# Nanobody mutations against a DUF559 domain-containing protein

The target is a DUF559 domain-containing protein from Caulobacteraceae.

Target sequence: MENTSDTVRNRAKRLRRTMGLSERRLWRLLRANQLDGLHFRRQHPLGPFFLDFYCHAARLVVEVDGGAHSIPGRSEQDRKRDQWLDERGVSTLRLPDHLVENDINGALFEIRRAITTRLGTTEQP

Starting nanobody, numbered sequentially: QVQLVESGGGLVQAGGSLRLACIASGRTEYIWYMAWFRQAPGKEREFVAAIGQLLGRTYYGESVKGRFTISRDNAKNTVYLQMNRLKPEDTAVYFCAARLSVGPILSNPEDYDFWGQGTQVTVSS

Folding the sequences together gives this model.
Amino acid sequence: MENTSDTVRNRAKRLRRTMGLSERRLWRLLRANQLDGLHFRRQHPLGPFFLDFYCHAARLVVEVDGGAHSIPGRSEQDRKRDQWLDERGVSTLRLPDHLVENDINGALFEIRRAITTRLGTTEQP
Amino acid sequence: QVQLVESGGGLVQAGGSLRLACIASGRTEYIWYMAWFRQAPGKEREFVAAIGQLLGRTYYGESVKGRFTISRDNAKNTVYLQMNRLKPEDTAVYFCAARLSVGPILSNPEDYDFWGQGTQVTVSS
């Protein structure tokens, strides 16, 4: 029993993975409340999932989709994950890797749009 | 692709007030921050104030804090600078600027992508 916490910490450390280049570039812009003061957390745990970049104020997770290979059944896994998050009021914005790499202002625009939808309505001045 | 037009400059006595407006047109949905800068003859552009376009958080240069107020009217795509208790040292050309990027420092003119032509403010003693 005394070494259970060490084993859990080692497993958690092994599960944490190095961010890809696109994820690092995006994090440089999201960290330190740089998006008009909004706070994002990196690799935020929520239930059985780790969320790439999570903004609690907007109940929004931003994921960079940089996987070159799809895992069999990934669409169904994504659907179940999205439903689980939706039931808890959390929305997911997936950004393609190439958008982050080649058009960072476009990526920021998509993030701003998603946040605006979550925090309020675009109908209000 | 963003056009900025300032108005509201003029001559005012020390202690007086003046309200500048900056109307944005074009691809305004990409703008993260709008700002005012000013430039007196022979000096570099000085940061005056900025406002975030998502949450409306405001930021001020030390020399104007407590006297100037930046605000926005999203329905009109307009940002205002209310200048109270004006001093002769406030005499300058005031420029509206817009940036499509984010970052921890809002006071660097090099980070702003679009600029108005400026409006003259003259404060007589």

All structures and binding effects here are computed predictions, not experimental measurements.

## Tyr30 to Arg and Leu54 to Ile

What do these mutations do to the starting nanobody, the initial reference?

The mutant is predicted to bind more tightly. In CDR1, Arg30 rests against target Phe109, as tyrosine did. In CDR2, Ile54 keeps its backbone hydrogen bond and packing with target Asp36, but trades target Leu38 and Ile115 for Arg112.

Nanobody Trp32 gains a hydrogen bond to the backbone of target Leu108. Nanobody Tyr33 now packs on target Asp36 and Gln53 bonds to it, while Arg57 stops packing there. Neither mutation can be credited alone, and both enter the new reference.

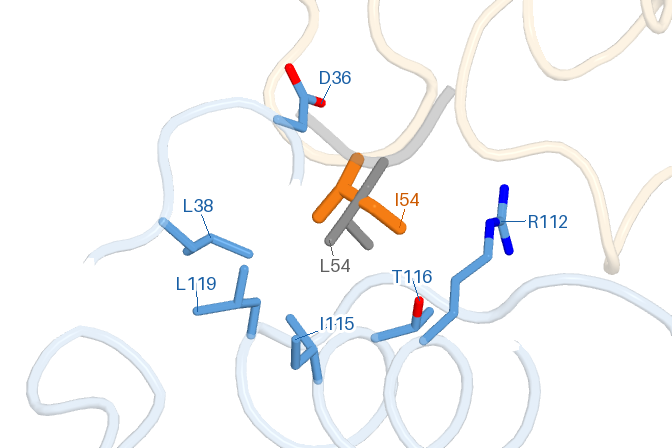
Leu54 to Ile near target Asp36, Leu38, Arg112 and Ile115, with the old side chain gray, the new one orange and target residues blue. Throughout, dashed lines are the polar contacts of just the one model drawn; the discussion ignores those that don't recur across predictions.

## Gln53 to Tyr and Ser101 to Gly

How does a ring in CDR2 combine with glycine in CDR3?

Predicted binding is weaker. Tyr53 retains the backbone bond to target Asp36, while Gly101 still grazes target Leu108 but no longer Asn105. Nanobody Ile54 picks up target Leu38. However, nanobody Trp32 loses its hydrogen bond, and nanobody Arg72 approaches the like-charged target Arg112. Either could hurt, and the reference stays.

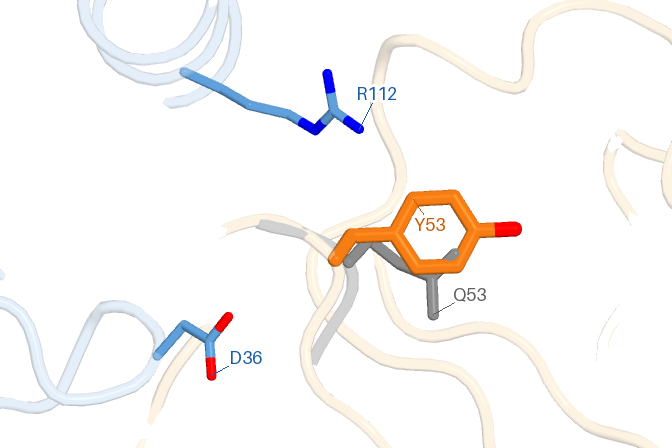
Gln53 to Tyr beside target Asp36 and Arg112.

## Ser101 to Arg

What if position 101 becomes long and charged?

This mutant is predicted to bind more weakly and is dropped. Serine brushes target Asn105 and Leu108, whereas arginine brushes only Asn105. Nanobody Trp32 and Gly56 lose their hydrogen bonds to the target, suggesting that serine helps neighboring loops sit well.

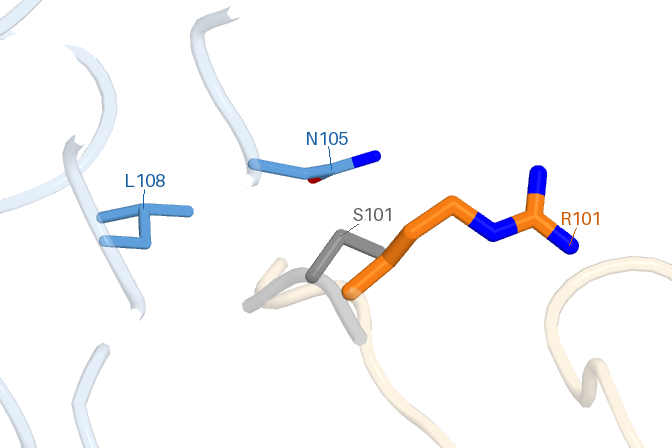
Ser101 to Arg with target Asn105 and Leu108.

## Tyr33 to Phe and Gly52 to Gln

What follows from removing a CDR1 hydroxyl and adding a CDR2 side chain?

The prediction is much weaker binding, so neither mutation is kept. In the reference, Tyr33 hydrogen-bonds to the backbone of target Gln34 and Asp36, and Gly52 lies just within reach of Asp36. The mutant has no reliable placement. Glutamine may crowd this spot, but the pair cannot establish that.

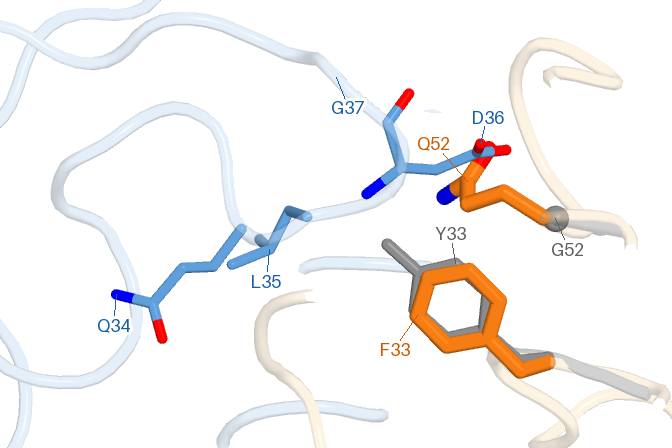
Tyr33 to Phe and Gly52 to Gln, overlaid on the reference pose near target Gln34 to Gly37.

## Leu55 to Phe and Pro104 to Gly

How does the nanobody respond to a CDR2 ring and a more flexible CDR3?

It is predicted to bind far more weakly, and both mutations are discarded. Leu55 normally packs against target Asp36 and Leu38, while Pro104 skims target Gln34. With no dependable model of the mutant complex, added bulk and lost rigidity both remain possible causes.

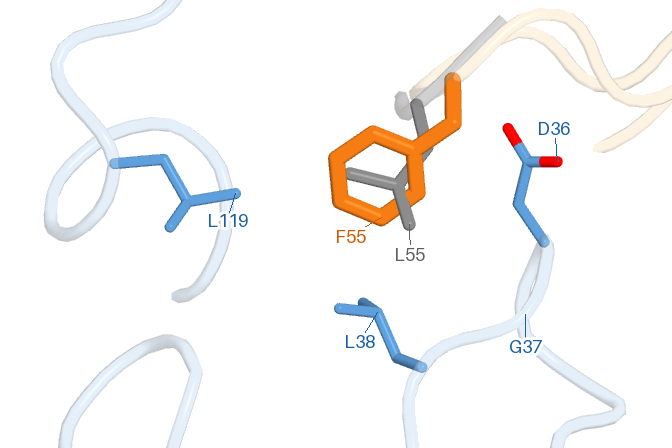
Leu55 to Phe near target Asp36, Gly37, Leu38 and Leu119.

## Arg30 to Tyr and Ser101 to Tyr

What happens with tyrosine at both positions?

Predicted binding falls sharply, leaving the reference unchanged. Position 30 still lies against target Phe109. Tyr101 reaches target Leu29 instead of Asn105 and Leu108, and nanobody Trp32 again loses its hydrogen bond. That loss accompanies each replacement of Ser101, although the reversion at position 30 may also contribute.

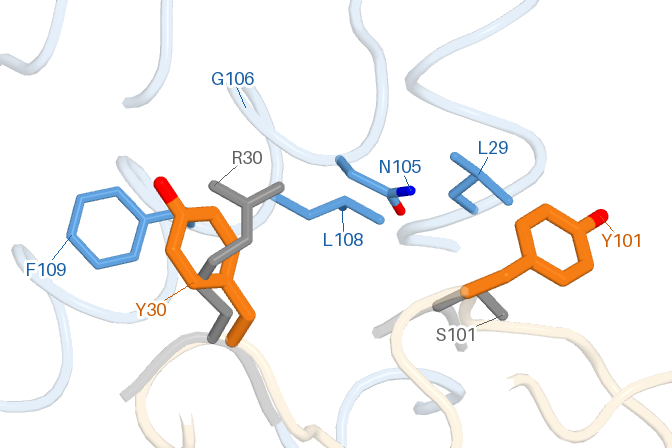
Arg30 to Tyr and Ser101 to Tyr with target Leu29, Asn105, Leu108 and Phe109.

## Arg57 to Leu and Gly103 to His

What is the effect of changing these CDR2 and CDR3 residues together?

The mutant is predicted to bind much more weakly and is set aside. Arg57 packs against target Gly37, whereas leucine only grazes Asp36 and Gly37. His103, like glycine, brushes target Gln34. These small contact changes do not explain so large a loss.

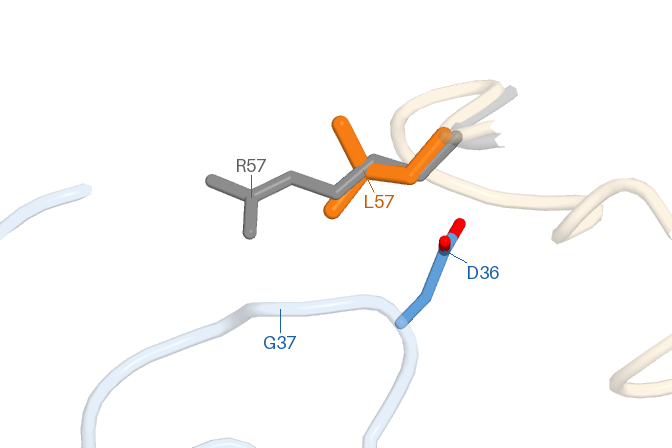
Arg57 to Leu beside target Asp36 and Gly37.

## Arg57 to Lys

Does it matter which basic residue occupies position 57?

Predicted binding is about the same, and the reference keeps arginine. Lysine gives up the packing on target Gly37 and only brushes Asp36. That packing therefore seems dispensable, at least while the positive charge remains.

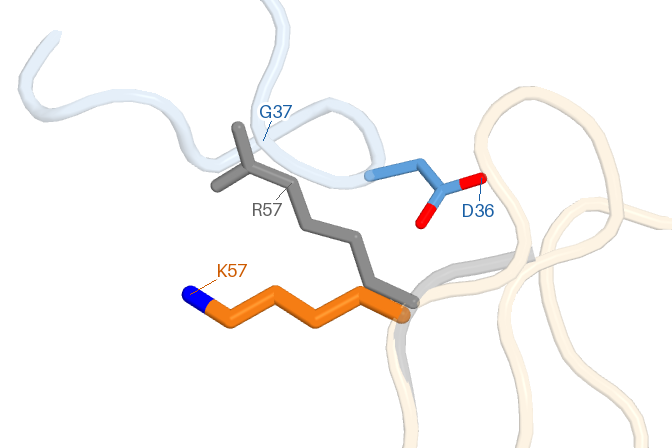
Arg57 to Lys beside target Asp36 and Gly37.

## Ile54 to Ser

How does a small polar residue fare at this CDR2 position?

The serine mutant is predicted to bind far more weakly and is rejected. Isoleucine packs between target Asp36 and Arg112, but with serine no trustworthy binding arrangement emerges. Since leucine also packs here, hydrophobic bulk probably helps seat the loop.

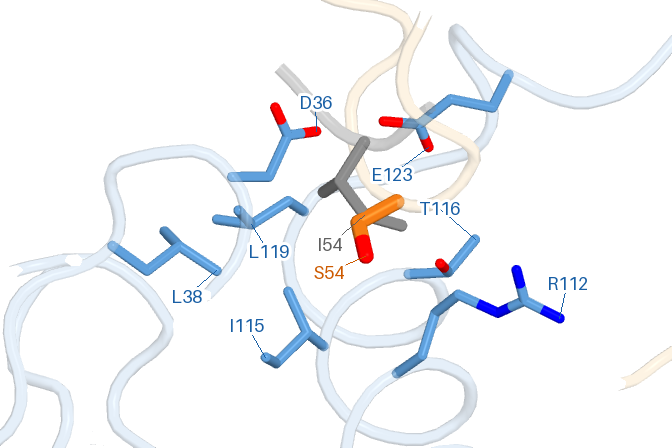
Ile54 to Ser near target Asp36, Leu38, Arg112 and Ile115.

## Gln53 to Asp

What does a negative charge do at position 53?

It weakens predicted binding, so glutamine stays. Asp53 keeps the backbone bond to target Asp36 and adds a salt bridge to target Arg112, but nanobody Trp32 loses its hydrogen bond. The new charge pair apparently does not repay the disturbance nearby.

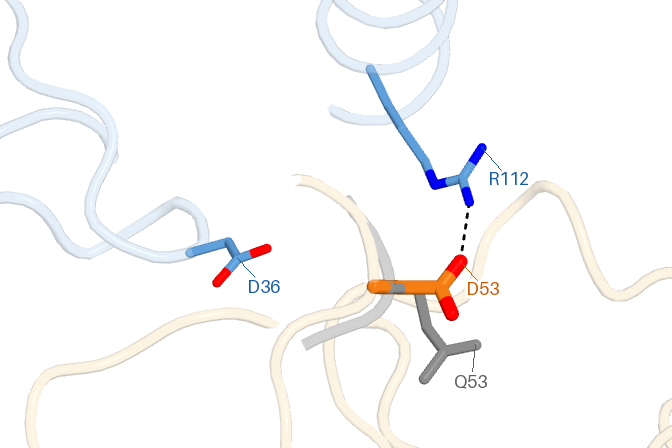
Gln53 to Asp with target Asp36 and Arg112.

## Leu55 to Tyr

What comes of placing tyrosine at position 55?

This mutant is predicted to bind more weakly and is not kept. Tyrosine preserves the backbone bond to target Asp36 and the contact with Leu38, but packs on target Leu119 instead of Asp36. Together with the phenylalanine mutant, this suggests that leucine fits better than a ring.

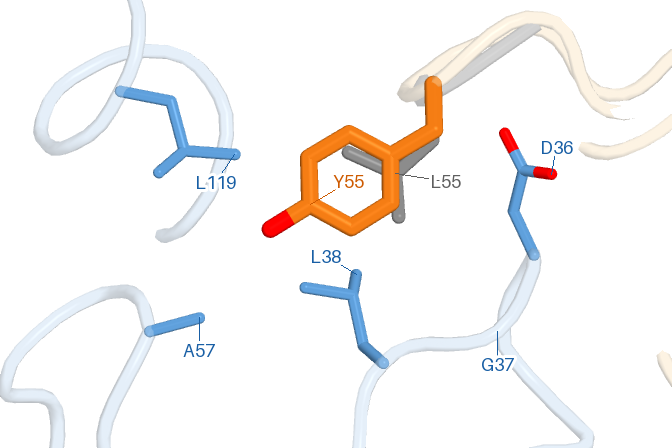
Leu55 to Tyr near target Asp36, Gly37, Leu38 and Leu119.

## Pro104 to Phe

How does an aromatic residue behave at this CDR3 position?

Predicted binding hardly changes, and proline stays. Phenylalanine replaces a glancing contact with target Gln34 by packing against target Ala32. Contact at this edge of the site seems to add little.

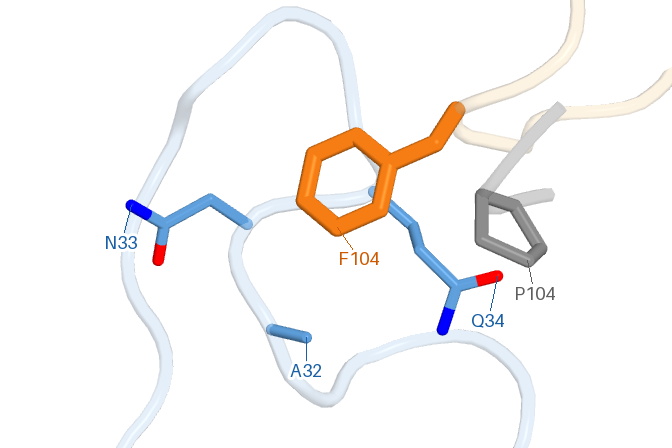
Pro104 to Phe beside target Ala32, Asn33 and Gln34.

## Val102 to Tyr

What happens when this CDR3 valine is enlarged?

Much weaker binding is predicted, so valine remains. It nestles among target Leu29, Gln34, Leu35 and Leu108, a largely hydrophobic hollow. The tyrosine mutant cannot be placed with confidence, plausibly because its ring is too large.

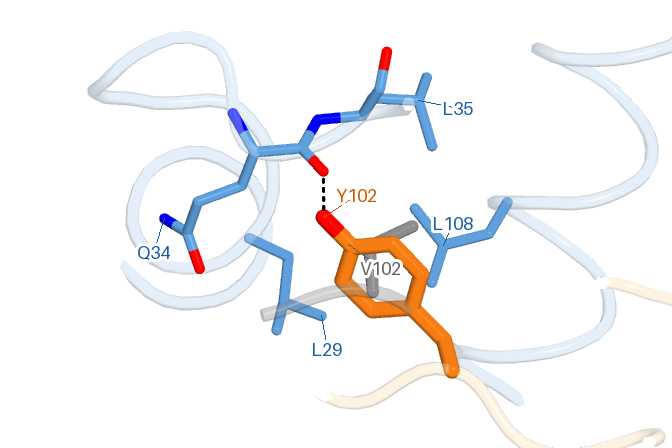
Val102 to Tyr among target Leu29, Gln34, Leu35 and Leu108.

## Tyr33 to Lys

What does a positive charge do at this CDR1 position?

The mutant is predicted to bind far more weakly and is dropped. Tyr33 packs against target Asp36, and lysine might seem a natural partner for that acid, yet no convincing complex results. A flexible, charged chain probably cannot replace the ring's flat packing surface.

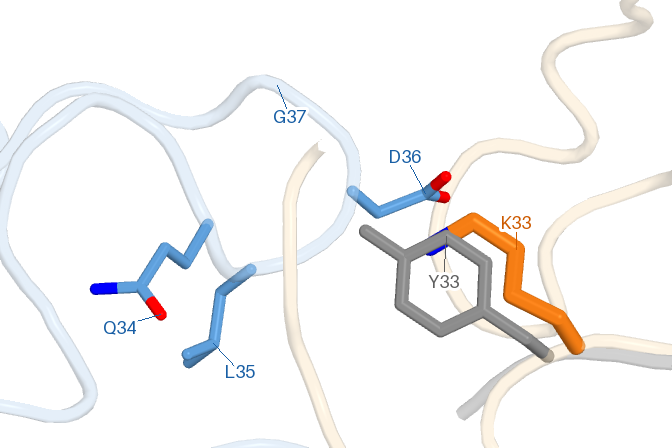
Tyr33 to Lys near target Gln34, Leu35, Asp36 and Gly37.

## Ile31 to Leu

Does moving a side-chain branch in CDR1 matter?

The mutant is predicted to bind more tightly and becomes the reference. Both residues hydrogen-bond to target Arg112 through their backbone, so the contacts do not explain the gain. Leucine may better suit the loop's shape.

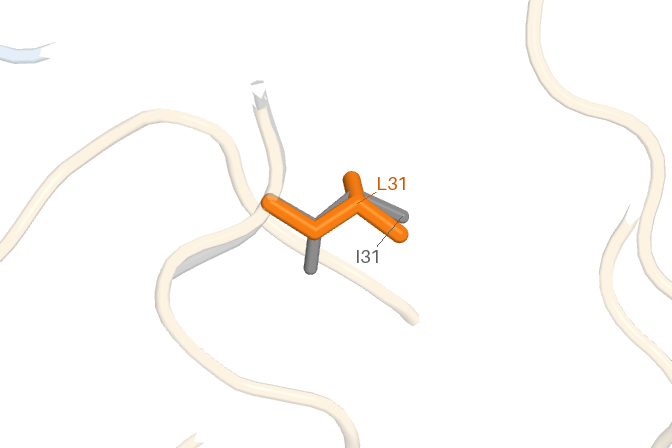
Ile31 to Leu in the nanobody.

## Tyr33 to Phe

What does removing this hydroxyl do on its own?

Tighter binding is predicted, and Phe33 joins the reference. The ring still packs against target Asp36, although the hydrogen bonds to the backbone of target Gln34 and Asp36 disappear. The ring thus appears to matter more than the hydroxyl. This also points to Gly52 to Gln as the likely problem in the earlier pair, though that reference still had Ile31.

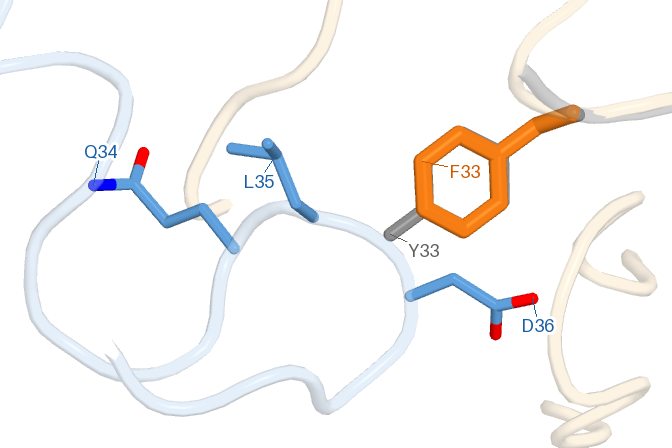
Tyr33 to Phe beside target Gln34, Leu35 and Asp36.

## What the target wants from a binder

The best design carries Tyr30 to Arg, Ile31 to Leu, Tyr33 to Phe and Leu54 to Ile. It is predicted to bind much more tightly than the starting nanobody, with a confidently modelled interface.

Final sequence: QVQLVESGGGLVQAGGSLRLACIASGRTERLWFMAWFRQAPGKEREFVAAIGQILGRTYYGESVKGRFTISRDNAKNTVYLQMNRLKPEDTAVYFCAARLSVGPILSNPEDYDFWGQGTQVTVSS

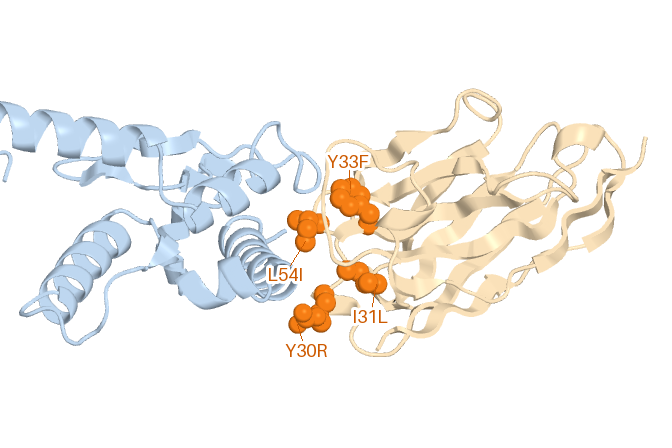
The final complex, with the target pale blue, the nanobody pale orange and the changed side chains as orange spheres.

The predictions favor a CDR2 whose backbone, from Gln53 to Arg57, hydrogen-bonds to target Asp36. Around that anchor, they favor a phenylalanine ring at nanobody position 33 and branched hydrophobic residues at 54 and 55. Position 57 accepts arginine or lysine.

On the helical side, nanobody Glu29 and Arg30 cover target Phe109, while Trp32 packs against target Leu35, Leu108 and Arg112. Leucine is preferred at nanobody position 31, and compact Val102 suits the neighboring hydrophobic hollow.

The predictions argue against lysine at nanobody position 33, serine at 54, and rings at 55 or 102. They favor keeping Gln53 and Ser101, since every mutant replacing either loses the Trp32 hydrogen bond to target Leu108. Keeping nanobody Gly52 and Gly103 also looks prudent, although each was changed only as part of a pair.